Biochemist: What surface does the binder cover on this target, an anti-sigma factor antagonist from Actinomycetota?

The target sequence: MSGAEATEFSVETIGSAHGAPVLAVHGQADLHTAPELRAAITNAIDGGAKGMVVDLSEATFIDSMTLGVLLGAVKRLRPTGGKVGIVCVDPHIRRIFEITLLDRVFSIHTDRAGALAVADGSA

The starting design, an 80-residue minibinder: MTLEELGELIAEKFKEKYDPENATAEDAQEFHEEFKKTPEYEEIGEEIKKELGIDDLTPQELDAFIVAQVYEFIERIQSQ

Folding the sequences together gives this model.
């Protein structure tokens, strides 16, 4: 068994009893991995999340399918007034949010604490 | 042309083929795949570069702009 590249893409859900969950994304987020991210988002919302953070600080790439999944999360949270916060430090990835005007839809932060303050406080 | 005006242009093209009141994520993806084949796709890319004053725009960034504008338009219409 090759041990290299065993965790090329992953989504880890980190939650709290009273706070918004954090979905930590690792690796390349693209067409092939979008269903896993969507499932993680759906599971959080079905579990009662009123807001969430998607942490892209360990993501190496995102594409239009991934952006669509994130917008789907906004759509799912709208009836409850929930917000989606993004953690993004990579200038290339952050530029994608700026060009797409999605920095008007998502709260973009350089760390989890800032993103959680928005996601937790919006309820 | 501002990015918002470009987004409105994309939304108008979407409406030519799809009913935004009933549009689905699949419709947005189908539109995007078809739009990439049109001369307007490259023209939007050139307008983005001009408006932002940048000399590079990757296909991934242009694709992200187009898809985001369609999803946001659908969301806006369906939330009225």
């Amino acid at each position: 068994m090759s041990g290299a590249e065993a965790t090329e893409f992953s989504v880890e859900t980190i939650g709290s009893a009273h706070g918004a969950p954090v979905l930590a994304v690792h690796g390349q987020a693209d067409l092939h991995t979008a269903p896993e991210l969507r499932a993680a988002i759906t599971n959080a919302i079905d579990g009662g999340a009123k807001g969430m953070v998607v942490d892209l600080s360990e993501a190496t790439f995102i594409d239009s399918m991934t952006l669509g999944v994130l917008l789907g999360a906004v759509k799912r949270l709208r009836p409850t007034g929930g917000k989606v916060g993004i953690v993004c430090v990579d200038p290339h990835i952050r530029r994608i949010f700026e060009i797409t005007l999605l920095d008007r839809v998502f709260s973009i932060h350089t760390d989890r604490a800032g993103a959680l303050a928005v996601a937790d406080g919006s309820a | 042309m501002t990015l918002e005006e470009l987004g409105e242009l994309i939304a108008e093209k979407f409406k030519e083929k799809y009913d935004p009141e009933n549009a689905t994520a699949e419709d947005a993806q189908e539109f995007h795949e078809e739009f990439k084949k049109t001369p307007e796709y490259e023209e939007i890319g050139e307008e983005i570069k001009k408006e932002l004053g940048i000399d590079d725009l990757t296909p991934q960034e242009l694709d992200a702009f187009i898809v985001a504008q369609v999803y946001e338009f659908i969301e806006r219409i369906q939330s009225q």

Structural biologist: It covers a mostly helical patch, where the target's Leu71, Ile99, Leu101 and Leu102 offer nonpolar surface and Lys75, Arg78, Arg95 and Arg104 supply positive charge. The binder's fourth helix makes most of the contacts. All structures and binding outcomes here are computed, with none measured.

Biochemist: What happens when the binder takes E61D, E72D and E75K together?

Structural biologist: The calculation disfavors them. Originally, binder Glu61 and Glu75 form salt bridges with target Arg95 and Arg78, while Glu72 grazes target Val105. The variant has no reliable pose, so its contacts are unknown. Placing lysine near the target's Lys75 and Arg78 could cause repulsion, but the substitutions cannot be separated.

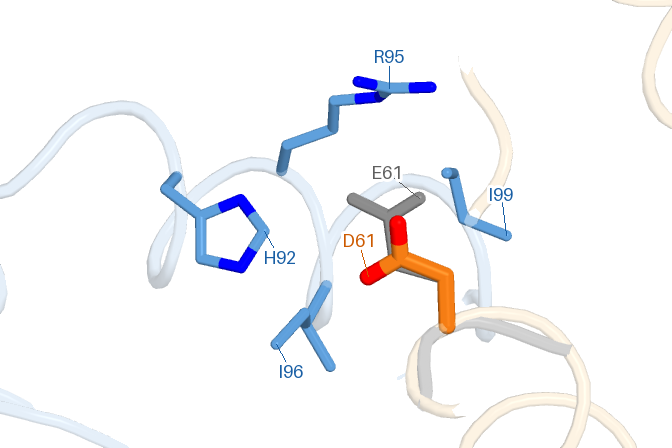
E61D near target Arg95 and Ile99, with the variant overlaid on the earlier pose; the old side chain is gray, the new one orange and the target's residues blue. Dashes in these pictures mark polar contacts in a single prediction; the text goes by what most predictions agree on, which may be fewer bonds.

Biochemist: And E61Q with D63E?

Structural biologist: Predicted binding is about unchanged. Glutamine removes the charge that binder Glu61 pairs with target Arg95, and glutamate lengthens a side chain that only brushes target Ser64. The variant's placement is uncertain, so I cannot say what replaces those contacts.

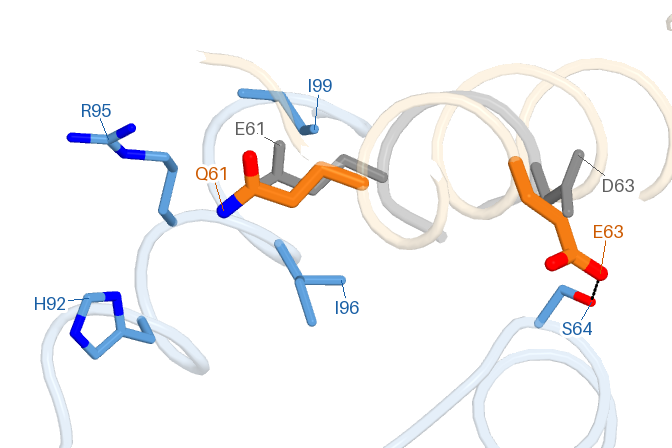
E61Q and D63E with target Ser64, Arg95 and Ile99.

Biochemist: How about A25E with E75D?

Structural biologist: This pair is predicted to improve binding greatly, and becomes the best design so far. In the binder's second helix, Ala25 has no steady contact, whereas Glu25 just reaches target Arg38 and Gly72. Binder Asp75 keeps the salt bridge to target Arg78, though it packs less than glutamate does. Both put acids near arginines, which plausibly suits this surface, but neither earns the credit alone.

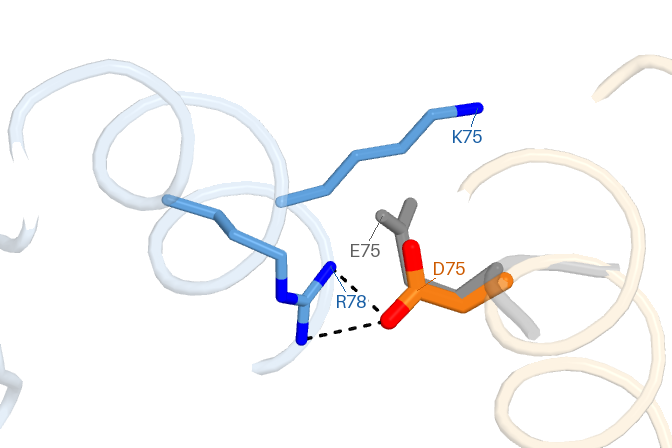
E75D beside target Lys75 and Arg78.

Biochemist: With those carried forward, what does I48V do?

Structural biologist: It is strongly disfavored by the calculation. Ile48, in the binder's third helix, lightly touches target Ile99, and the smaller valine loses that contact. Elsewhere, binder Glu4 stops packing against target Leu101, and binder Glu72 against target Val105. I infer that isoleucine helps hold the binder's helices in position.

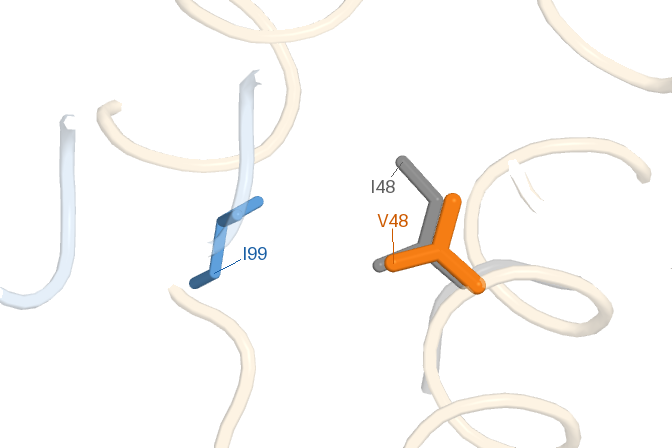
I48V near target Ile99.

Biochemist: What about D63P, Q69S and D75W?

Structural biologist: Together they are predicted to impair binding severely. In the best design so far, binder Gln69 hydrogen-bonds to the backbone of target Thr100, and Asp75 pairs with target Arg78. Serine may be too short for that bond, tryptophan has no charge, and proline could distort the fourth helix. Without a dependable pose, these remain possibilities.

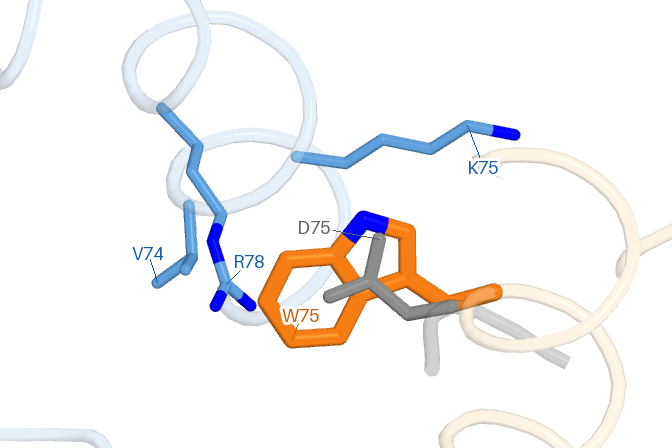
D75W with target Val74, Lys75 and Arg78.

Biochemist: Suppose the substitutions are L57W, Q69Y and E72Y.

Structural biologist: The calculation disfavors that set heavily. Binder Leu57, in a loop, skims target Arg95 and Ile99, Gln69 bonds to target Thr100, and Glu72 rests against target Val105. Large aromatic rings might crowd these sites, but the variant cannot be placed with confidence.

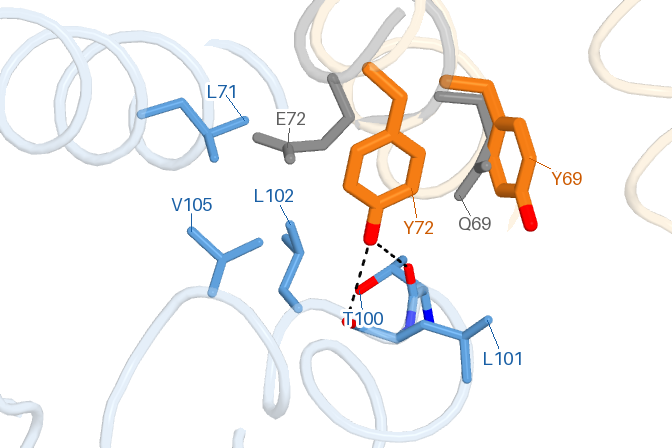
E72Y and Q69Y near target Thr100, Leu102 and Val105.

Biochemist: What does M1P do at the binder's amino terminus?

Structural biologist: It is predicted to impair binding. Neither methionine nor proline makes a lasting contact with the target, so the contacts do not explain this result.

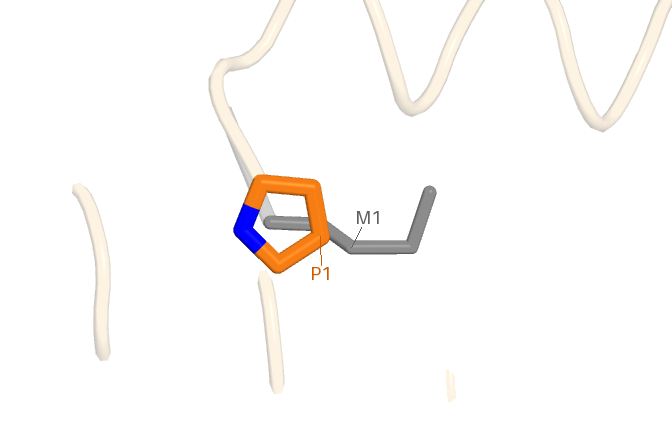
M1P, with no target residue close enough to draw.

Biochemist: How do I54R and A64L fare?

Structural biologist: They are strongly disfavored by the calculation. Binder Ile54 is a loop residue grazing target Arg95, so arginine there brings like charges together. Binder Leu64 packs against target Asp63, Ser64, Leu67 and Ile96, an area alanine scarcely touches. Binder Leu52 gains packing on target Ile99, but Glu4 and Phe65 lose theirs on target Leu101 and Thr100. Repulsion is a plausible cause, though it is not isolated.

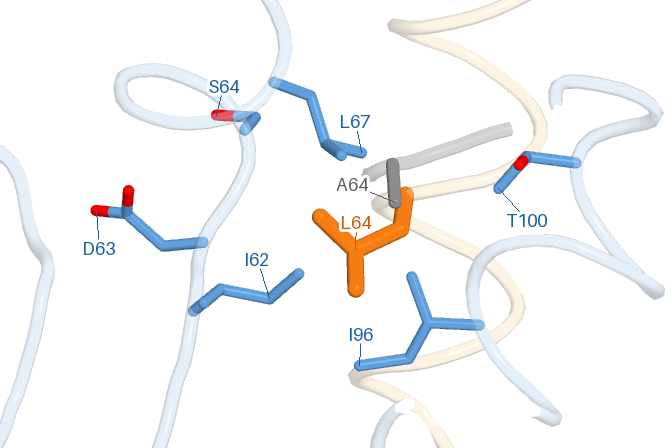
A64L among target Asp63, Ser64, Leu67 and Ile96.

Biochemist: And E61Y alone?

Structural biologist: The calculation finds little difference, so glutamate stays. Tyrosine gives up the salt bridge to target Arg95, but packs against Arg95, Ile96 and Ile99 and hydrogen-bonds to the backbone of target His92. Binder Asp56 also loses its bridge to Arg95, while Leu52 and Gln60 gain packing. The new contacts apparently offset the lost charge pairing.

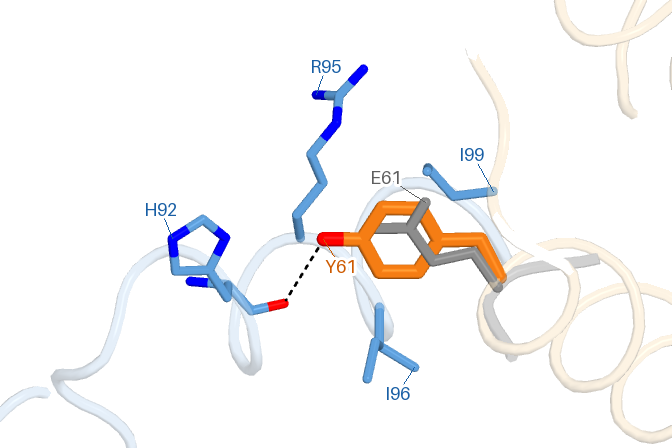
E61Y with target His92, Arg95, Ile96 and Ile99.

Biochemist: What comes of Q29H, L52R and P59Q?

Structural biologist: They are favored by the calculation, and all are carried into the best design so far. Binder His29 brushes target Met65, much as glutamine does. Binder position 52 trades a slight contact with target Ile99 for one with Glu98, whose charge could suit arginine. Position 59 makes no steady contact either way. Such faint contacts leave the gain largely unexplained.

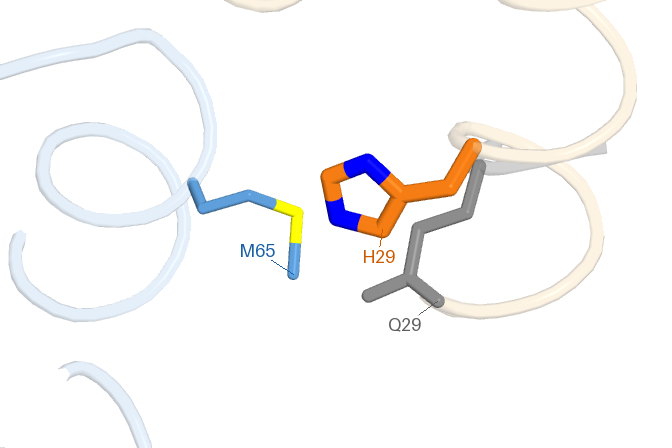
Q29H beside target Met65.

Biochemist: How does that design respond to D56N and F65Q?

Structural biologist: Predicted binding is greatly impaired. Binder Asp56 makes a salt bridge and a backbone hydrogen bond with target Arg95, whereas asparagine hardly touches it. Binder Gln65 still lies against target Thr100, but without phenylalanine's nonpolar ring. Binder Arg52 and Ile54 gain contact with target Ile99 as Leu57 loses it, and Glu4 loses its hold on target Leu101 and Arg104. Either substitution could drive this rearrangement.

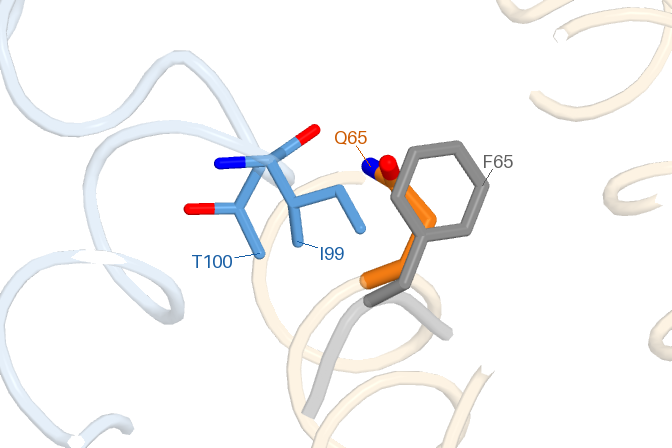
F65Q near target Ile99 and Thr100.

Biochemist: What about Q60N?

Structural biologist: This is predicted to improve binding, and joins the best design so far. Binder Gln60, early in the fourth helix, packs on target Phe61 and hydrogen-bonds to the backbone of Ile62. Asparagine keeps both interactions and adds packing against target Asp63. The shorter amide probably fits this target loop more snugly.

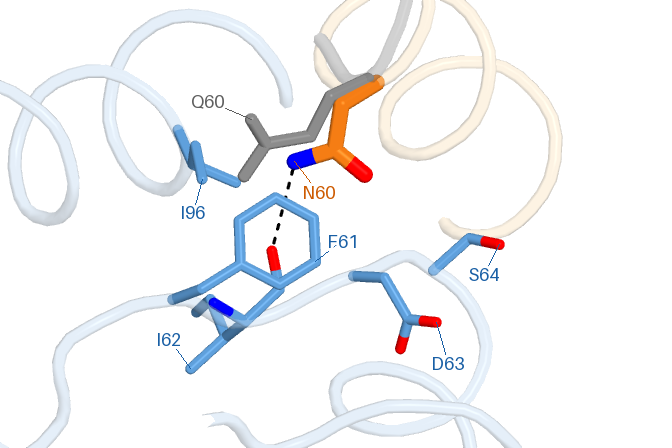
Q60N against target Phe61, Ile62 and Asp63.

Biochemist: And A64M with Y71L?

Structural biologist: The calculation is essentially indifferent, so neither is kept. Binder Met64 packs against target Ile62, Asp63, Ser64, Leu67 and Ile96, far more extensively than alanine. Leucine at binder position 71 retains tyrosine's contact with target Leu71 but loses Gly68. Other contacts shift both ways. There seems to be room at position 64, although filling it brings no net gain in this pair.

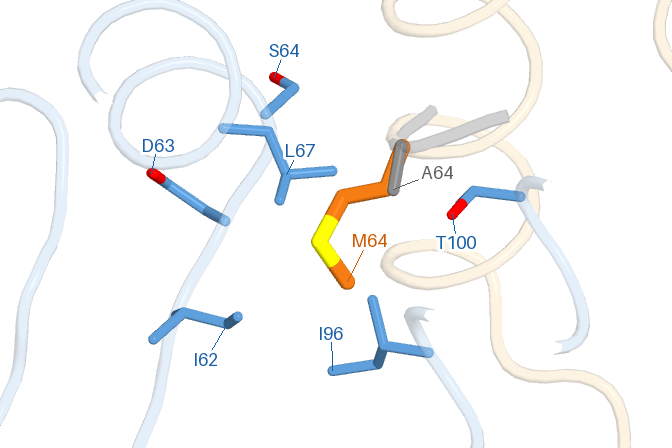
A64M with target Ile62, Asp63, Ser64, Leu67 and Ile96.

Biochemist: What happens with I54V, N60L and F65Y?

Structural biologist: The calculation strongly disfavors the combination. Binder Val54 keeps isoleucine's light contacts, and Tyr65 still packs on target Thr100. Binder Leu60 adds contact with target Ile96 but cannot make asparagine's hydrogen bond to the Ile62 backbone. Binder Glu72 also leaves target Val105. The lost bond is a reasonable suspect, though the other substitutions may contribute.

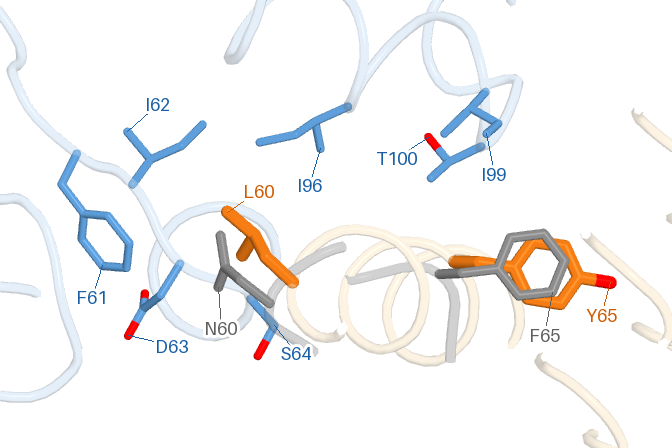
N60L and F65Y near target Phe61, Ile62, Ile96 and Thr100.

Biochemist: How about D56R, N60W and A68M?

Structural biologist: A large loss of binding is predicted. Binder Arg56 keeps the backbone hydrogen bond with target Arg95 but loses the salt bridge. Binder Trp60 exchanges the hydrogen bond to target Ile62 for broader packing, and Met68 reaches beyond alanine's partners, target Thr100 and Leu102, to Leu67 and Gly68. Meanwhile, binder Phe65, Tyr71 and Glu72 each lose packing, suggesting that the added bulk displaces the helix.

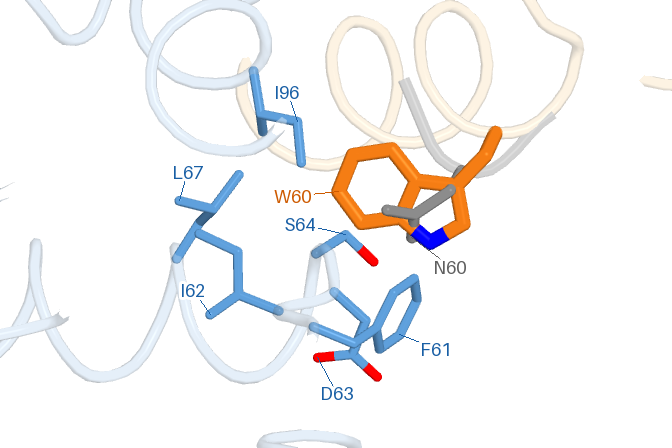
N60W with target Phe61, Ile62, Asp63 and Ile96.

Biochemist: And I54T, E61K and E72I?

Structural biologist: These are heavily disfavored by the calculation. Binder Thr54 loses isoleucine's faint contacts with target Arg95 and Ile99. Binder Lys61 packs on target Arg95 and Ile96, without the salt bridge, while Ile72 adds target Leu102 to the Val105 contact. Since tyrosine is tolerated at position 61, positive charge beside Arg95 may matter more than the missing bridge, but this variant does not isolate it.

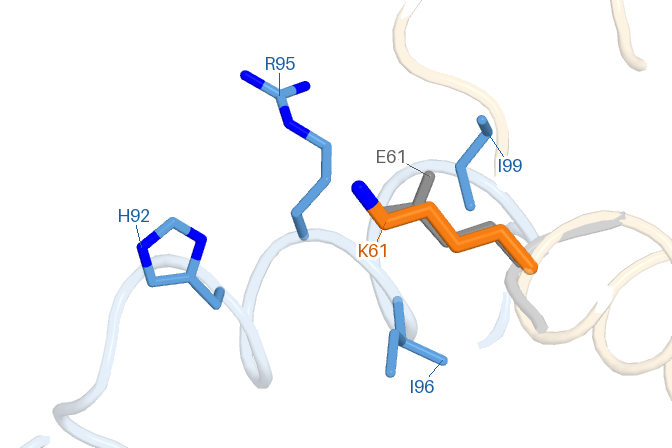
E61K near target Arg95, Ile96 and Ile99.

Biochemist: What does Y71H do?

Structural biologist: It leaves predicted binding much the same, and tyrosine stays. The smaller ring still packs on target Leu71 but no longer on Gly68. As leucine behaves similarly, that glycine contact appears dispensable.

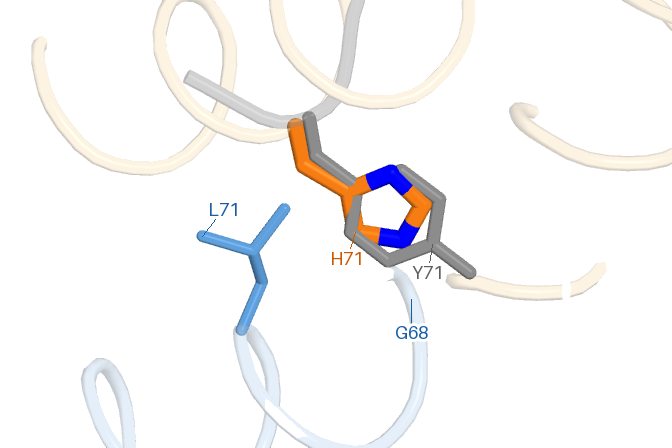
Y71H beside target Gly68 and Leu71.

Biochemist: Which design is best overall?

Structural biologist: The one carrying A25E, Q29H, L52R, P59Q, Q60N and E75D. It is predicted to bind far better than the starting design, with a confidently modelled interface in which binder Glu25 forms a salt bridge to target Arg38.

Its sequence: MTLEELGELIAEKFKEKYDPENATEEDAHEFHEEFKKTPEYEEIGEEIKKERGIDDLTQNELDAFIVAQVYEFIDRIQSQ

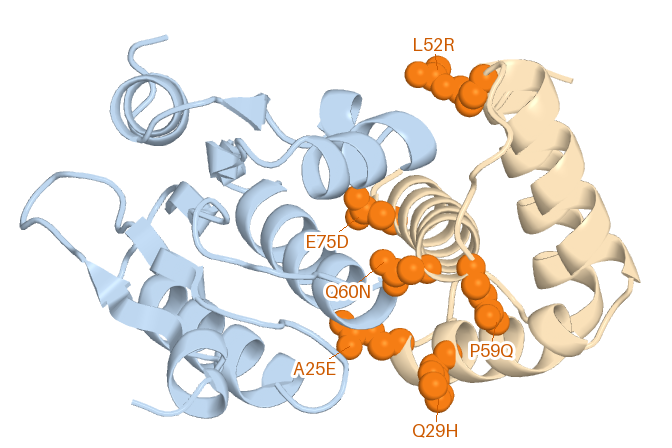
The final complex, with the target pale blue, the binder pale orange and side chains that differ from the start as orange spheres.

Biochemist: So what does this target want from a binder?

Structural biologist: The predictions favor nonpolar packing bordered by acids. Binder Glu4, Glu25, Asp56 and Asp75 pair with target Arg104, Arg38, Arg95 and Arg78, respectively. Binder Glu61 also pairs with Arg95, though tyrosine serves about equally.

For packing, the favored design sets Leu3 against target Leu101, Leu57 against Ile99, Val67 against Ser64, and Phe65 and the small Ala68 against Thr100. Binder Ile48 is preferred to valine despite its slight contact, whereas position 71 accepts other side chains that reach target Leu71. Amides at binder positions 60 and 69 bond to the target backbone, with asparagine preferred to glutamine at 60.

The predictions argue against proline at binder position 1 and valine at 48. More tentatively, because these come from combined substitutions, they discourage positive charge at binder positions 54, 56, 61 and 75, replacing Phe65, and exchanging the backbone-binding amides for bulky side chains.